Substitutions in a minibinder against a bacterial DUF5026 protein

The starting design is a 66-residue, three-helix minibinder modelled against one face of a bacterial DUF5026 domain-containing protein, where it lies across several strands and their adjoining loops.

Target sequence: MGLMKETTSAAIDTTAIHPGDLIRAKYADWNEAKNGIVTAVTGGEIRCLYFPGIRNVCNYFLIAADEVTEGLWEVSWSSDMKTIQTEGEQHDA

Starting design: SESDADKFRKEFKKETRKILKEEPKYSNDELKKKIKDLYNRLMEKYPGMSDDDEKIIAELFSWIIN

In silico complex, binder last:
């Protein structure tokens, strides 16, 4: 059992999202989205710091590129505090 | 000829990135306070923003504090 088919994996575009960007993201299994700040980006994942955690405990979550490709994430972020970019399931306004 | 809102945006991003580089030194409460204090200082430093810019900036900042 394994992935025998070669695929071109989608990668996170490190020119589209950067450390310091504001982010709101919801994983499919979560009851609600988490808000945070991007701390690191690679082609494979986005690392986010978020603040609703227990006092004196650092909280992070990771957005994996393959999970985004699979449609498991709704992601909204802003690099410039002017516009909001989105990826994943979206609601028309 | 750069607007107050654009100056705010640039400086907030730059200073937040500095705070985040030192993230392992600080608790979540300390990081939140540093970023909140930064936001408040910059709002005072750049008071000439349009209402539209101020609203967008405040809305996005609310992501951090909520």
């Amino acid at each position: 059992m394994g992935l025998m088919k070669e695929t071109t994996s989608a990668a996170i575009d490190t020119t589209a999202i950067h450390p310091g960007d504001l982010i709101r993201a919801k994983y499919a299994d979560w009851n609600e989205a988490k808000n945070g700040i991007v701390t690191a980006v690679t082609g494979g994942e986005i690392r986010c710091l978020y603040f609703p955690g227990i006092r004196n405990v650092c909280n992070y979550f990771l957005i994996a590129a393959d999970e985004v490709t699979e449609g498991l994430w709704e992601v909204s972020w802003s690099s410039d505090m002017k516009t909001i970019q989105t990826e994943g399931e979206q609601h028309d306004a | 000829s750069e607007s107050d809102a654009d100056k705010f945006r640039k400086e907030f991003k730059k200073e937040t990135r500095k705070i985040l580089k030192e993230e392992p030194k600080y608790s979540n409460d300390e990081l939140k306070k540093k970023i909140k204090d930064l936001y408040n200082r910059l709002m005072e430093k750049y008071p000439g923003m349009s209402d539209d810019d101020e609203k967008i900036i405040a809305e996005l900042f609310s992501w951090i504090i909520n």

Helix 1 of the binder runs past the target's P19 to D21 and its S79 to K82 loop. The start of helix 2 meets the target around F51, and helix 3 covers a largely nonpolar stretch that includes target L22, I37 and I84. All structures and effects described here come from prediction, and none has been confirmed by experiment. Each mutant is built on, and compared with, the working design, the best one so far.

1. E23K reverses a charge on helix 1, where the glutamate rests against target Y60 and hydrogen bonds to it. Computed binding is essentially unchanged, and the starting design stays in place. The lysine leaves Y60 and lies against target L49, so either the hydrogen bond is worth little or the new contact makes up for it.

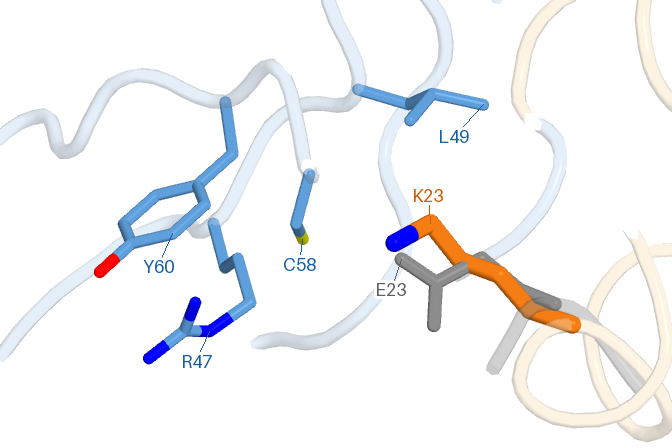
E23K near target R47, L49, C58 and Y60, with the old side chain gray, the new one orange and the target's residues blue. Only one of the repeated predictions is pictured each time, with dashes for its possible hydrogen bonds; a bond that most other predictions lack is treated as absent in the text.

2. L60H/I64V alters helix 3, where L60 contacts target S78, M81 and I84, and I64 contacts target L22, I37 and F51. The pair is favored by the calculation and becomes the working design. H60 sits against target M81 and K82, while the smaller V64 keeps I37 and F51. Elsewhere, binder E23 gains a salt bridge to target R47, binder N28 reaches target N59, and binder I57 leaves target M81. The binder may be settling a little differently, but neither substitution can be credited alone.

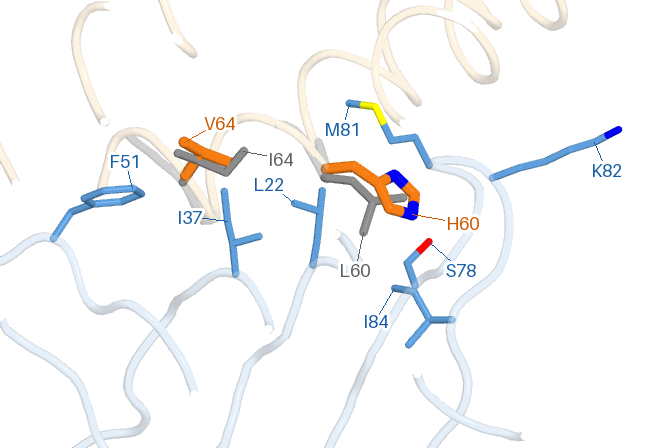
L60H/I64V with target L22, I37, F51, S78, M81, K82 and I84.

3. I65M changes a residue near the end of helix 3 that has no persistent contact with the target. The modelled interaction holds level, and the substitution is not kept. Methionine finds no partner either, and although binder W63 loses its contact with target N35, this has no evident cost.

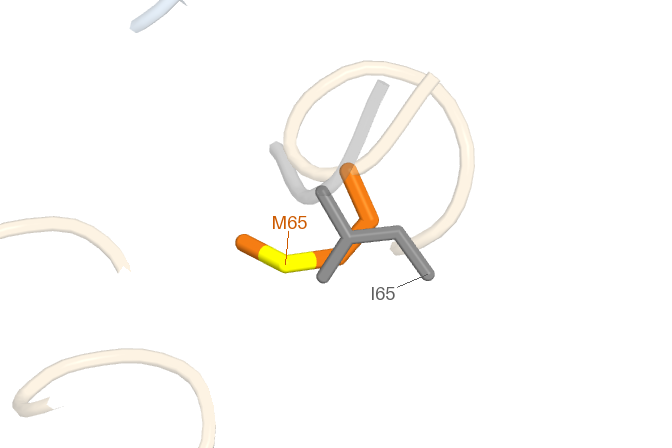
I65M, with no target residue near enough to be drawn.

4. E23Q removes the charge from the glutamate, which now pairs with target R47 and leans on target C58. The calculation shows no real preference, so E23 stays. Glutamine gives up both contacts and only grazes target T39. With lysine also tolerated earlier, the charge here seems to matter little, perhaps because water competes well for exposed polar groups.

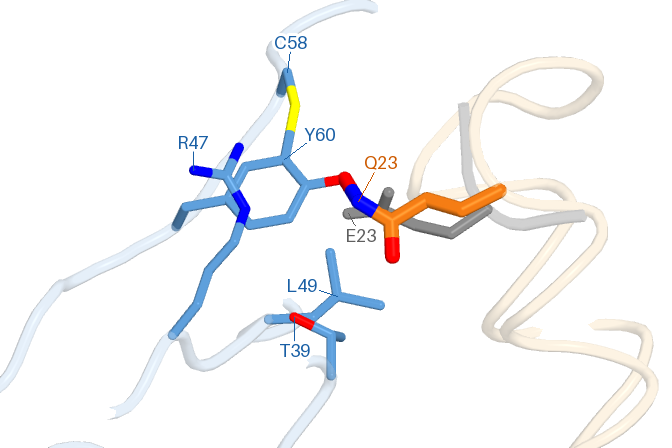
E23Q among target T39, R47, L49, C58 and Y60.

5. R9L replaces a helix 1 arginine that lies along target D80, M81 and K82 and hydrogen bonds to the backbone of the first two, despite the nearby positive charge of K82. Computed binding goes down sharply, and the mutant is dropped. The model no longer places the binder reliably, so there are no new contacts to interpret. Leucine's side chain cannot donate hydrogen bonds, which suggests that arginine's hold on this loop helps fix the whole binder.

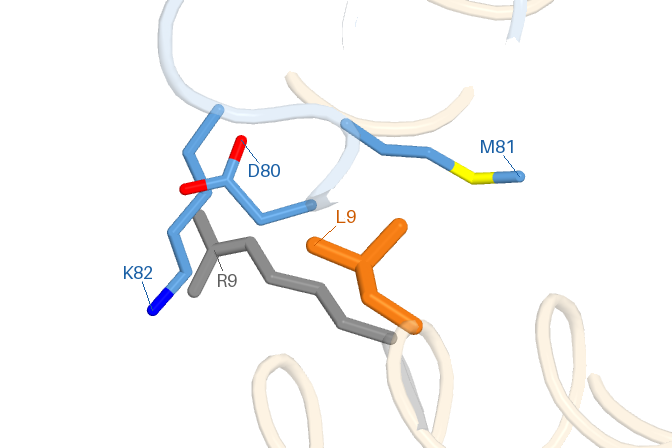
R9L beside target D80, M81 and K82.

6. I56T/I65M combines two helix 3 substitutions, at an isoleucine that brushes target M81 and K82 and at the one that has no lasting partner. Predicted binding stays about where it was, and neither is carried forward. T56 makes the same glancing contacts, M65 remains unengaged, and binder V64 picks up target L22. Since I65M alone is neutral too, position 56 appears to accept a smaller, uncharged polar residue.

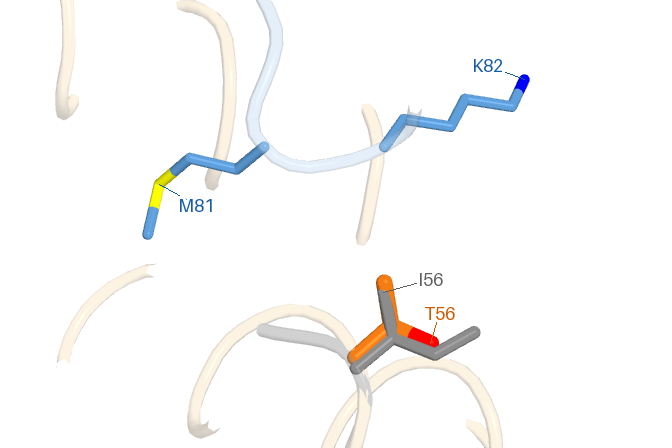
I56T next to target M81 and K82.

7. F12I trades an aromatic ring on helix 1, which rests on target M81, for a branched aliphatic side chain. The modelled interaction gets weaker, so F12 remains. Isoleucine still reaches M81, and binder K13 and V64 even add contacts with target D21 and L22. The contacts alone do not account for the loss, though a flat ring may cover methionine better, as aromatic rings associate well with its sulfur.

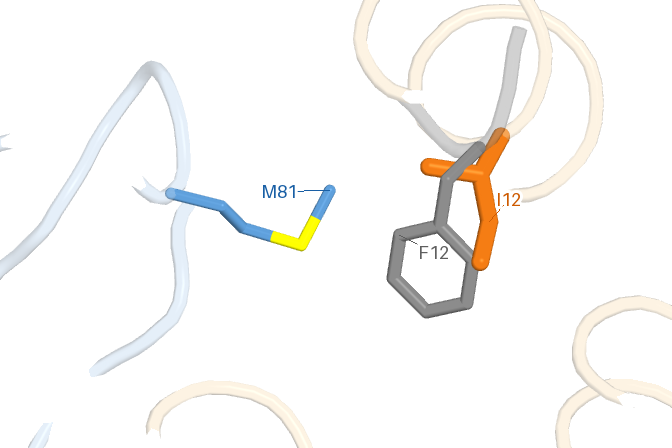
F12I against target M81.

8. R17Y replaces a helix 1 arginine that lies over target P19 and hydrogen bonds to its backbone. This mutant is disfavored by the calculation and set aside. Tyrosine keeps the contact with the proline but not the hydrogen bond, and binder T16 slips off target I37. A long, flexible donor probably reaches that backbone carbonyl more easily than a rigid ring can.

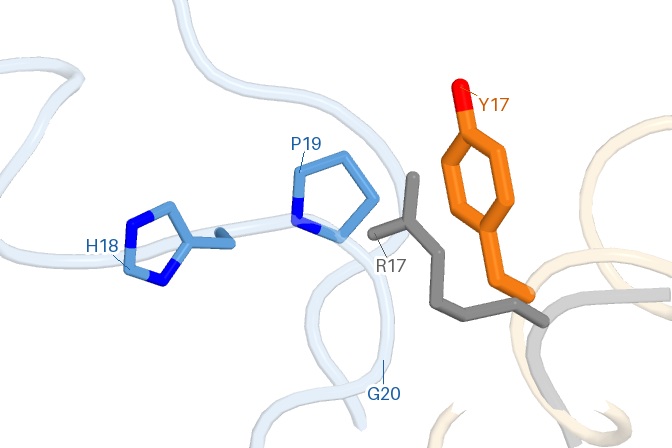
R17Y by target H18, P19 and G20.

9. F12W enlarges the ring that sits on target M81. Computed binding goes down, and the working design is unchanged. Tryptophan keeps M81, and binder I35 and I57 gain contacts with target I37 and M81, respectively. However, binder K13 loses target G20 and its hydrogen bond to the target S79 backbone, and binder T16 loses I37. The extra bulk may displace helix 1. With isoleucine also disfavored, the site seems to select for phenylalanine's size and shape.

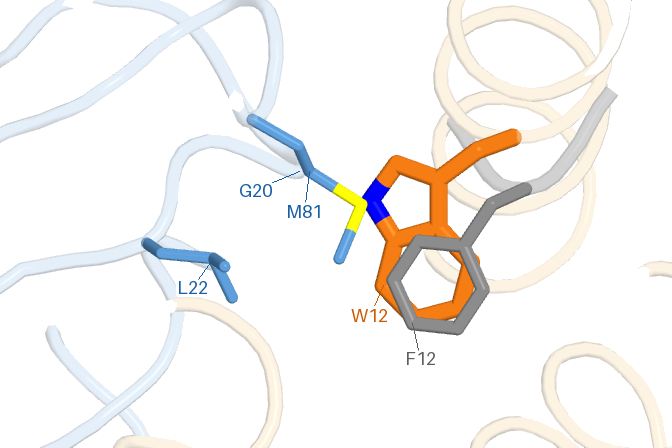
F12W with target G20, L22 and M81.

10. R17Q/I35K alters both the arginine bonded to target P19 and a helix 2 isoleucine that lightly touches target I37 and F51. The modelled interaction gets much weaker, and the pair is discarded. Q17 bonds to the backbone of target G20 instead, while K35 makes no lasting contact. Helix 3 gains some contacts, but binder R9 lets go of target D80 and binder K13 leaves G20. A charge beside a nonpolar patch is plausibly costly, as is shortening the arginine, but this mutant cannot separate the two.

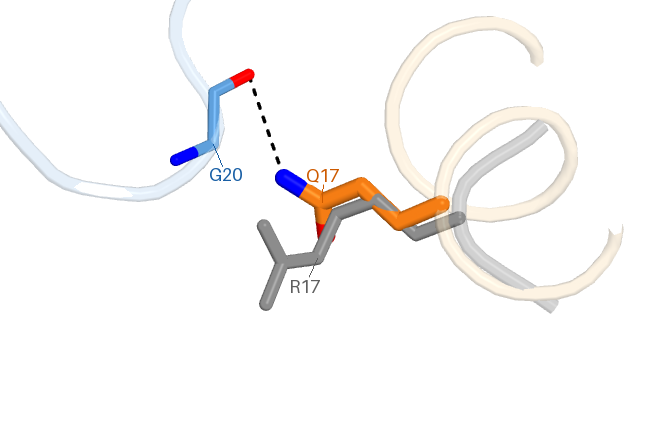
R17Q near target G20, with the previous binder superimposed on the new pose.

11. I56D puts a carboxylate at the helix 3 position that skims target M81 and K82. It is disfavored by the calculation, and I56 is retained. Aspartate forms no salt bridge with K82 and loses even the light contacts. Given that threonine is tolerated, the likelier problem is the charge, near a nonpolar methionine and the target's acidic D80, or aspartate's poor fit in a helix.

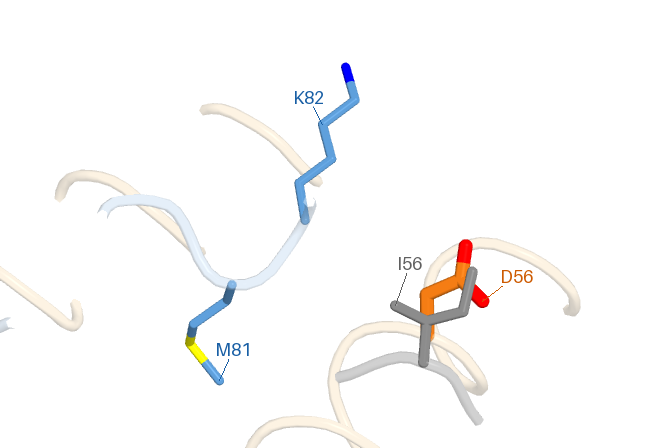
I56D alongside target M81 and K82.

12. W63F shrinks the helix 3 tryptophan that spreads across target L22, I23, R24, N35, S76 and I84. Computed binding goes down, so the tryptophan stays. Phenylalanine keeps all of these close contacts except N35, and its backbone makes hydrogen bonds to target N35 and G36. Losing the N35 contact costs nothing evident in I65M, so the better explanation is probably that the smaller ring fills this broad site less completely.

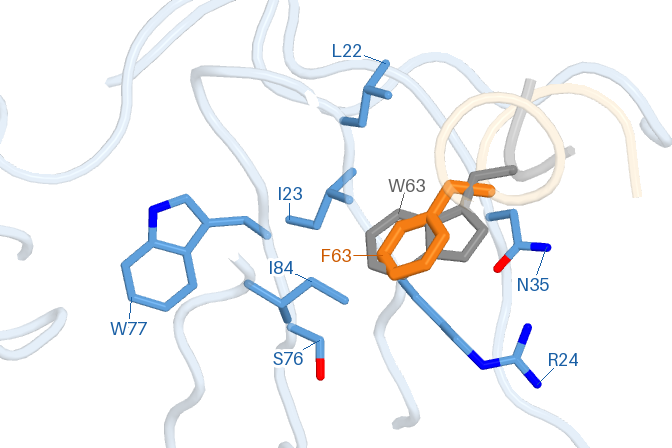
W63F among target L22, I23, R24, N35, S76, W77 and I84.

13. I35F introduces an aromatic ring on helix 2, where isoleucine only just reaches target I37 and F51. The modelled interaction gets stronger, and this mutant becomes the working design. F35 settles firmly against both residues. Around it, binder L31 meets target F51, binder N28 hydrogen bonds to the F51 backbone, and binder V64 reaches target L22, although binder T16 and R17 lose some packing. The larger side chain appears to fill a gap over the nonpolar patch.

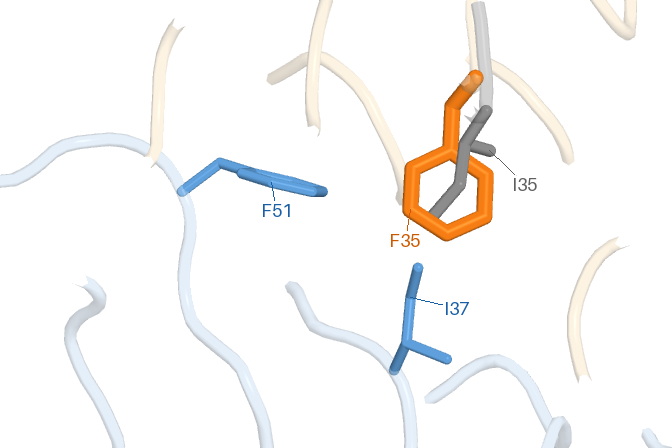
I35F facing target I37 and F51.

14. L20G removes the side chain of a helix 1 leucine that contacts target I37 and T39. The calculation strongly disfavors it, and L20 is kept. The glycine has only a faint contact with T39, and renewed packing by binder T16 and R17 does not compensate. The substitution probably opens a cavity beside I37, and glycine may also destabilize the helix.

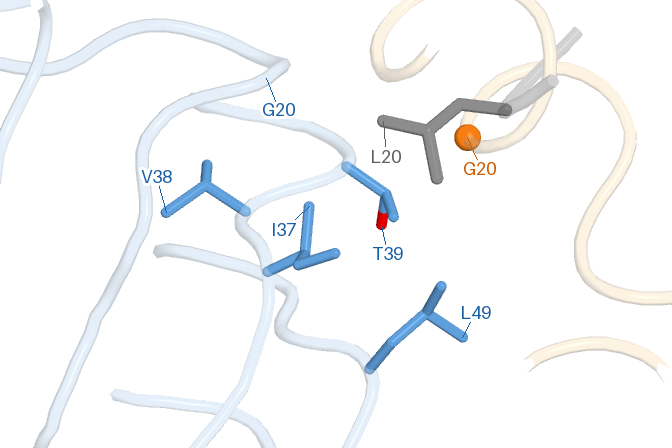
L20G with target G20, I37, V38, T39 and L49.

15. R9I/E44K replaces the arginine bonded to the backbone of target D80 and M81, and reverses the charge of a helix 2 glutamate with no regular target partner. Computed binding falls steeply, and neither substitution is adopted. I9 still lies along target D80 to K82 but without the hydrogen bonds, and K44 remains unengaged. Binder D6 gains a salt bridge to target K82, while binder F8 leaves target M81 and binder R17 loses its bond to target P19. The similar result for R9L points to the missing arginine, though a contribution from E44K cannot be excluded.

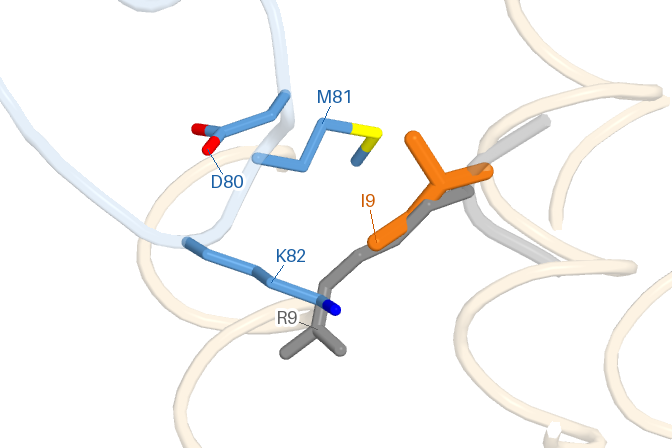
R9I along target D80, M81 and K82.

16. K13N shortens a helix 1 lysine that rests on target G20, forms a salt bridge with target D21 and hydrogen bonds to the target S79 backbone. The modelled interaction gets weaker, and the lysine is retained. Asparagine merely brushes those residues, and binder N28 loses its bond to the target F51 backbone. Both the reach and the charge of lysine are probably useful here.

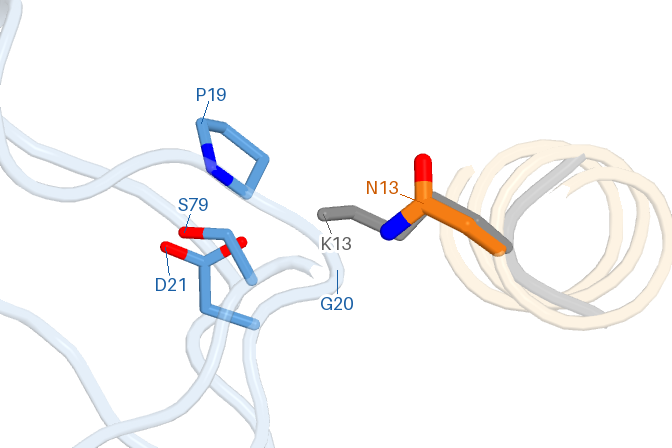
K13N near target P19, G20, D21 and S79.

The best design overall is mutant 13, which carries I35F/L60H/I64V. Its computed binding is far stronger than that of the starting design, and its interface is predicted with confidence.

Final design: SESDADKFRKEFKKETRKILKEEPKYSNDELKKKFKDLYNRLMEKYPGMSDDDEKIIAEHFSWVIN

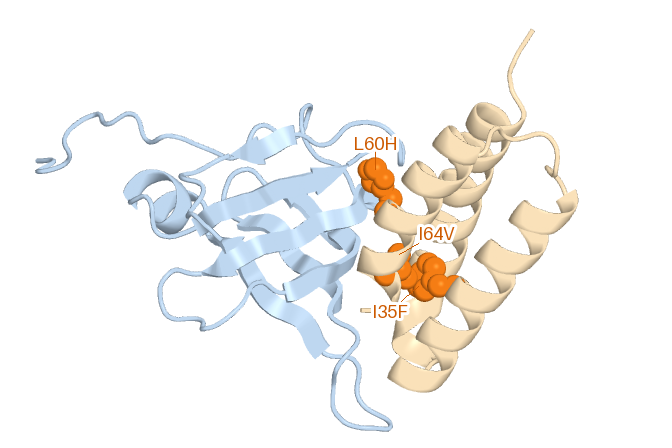
The final complex, with the target pale blue, the binder pale orange and the side chains that differ from the start as orange spheres.

Against this target, the predictions favor a well-filled nonpolar center. Binder F35 and L20 cover target I37, with F35 also reaching F51. Binder W63 spans the site around target L22 and I84, and binder F12 suits target M81 better than a smaller or larger residue. H60 and V64 are favored as a pair, and in the final model the histidine hydrogen bonds to target S78.

Along helix 1, the predictions favor long, positively charged hydrogen bond donors: R9 for the backbone of target D80 and M81, K13 for target D21 and S79, and R17 for target P19. Binder positions 23 and 65 tolerate the alternatives tried. The changes to avoid are nonpolar residues at binder position 9, shorter or aromatic replacements for the other donors, glycine at 20, a smaller ring at 63, aspartate at 56 and, less certainly, a charge at 35.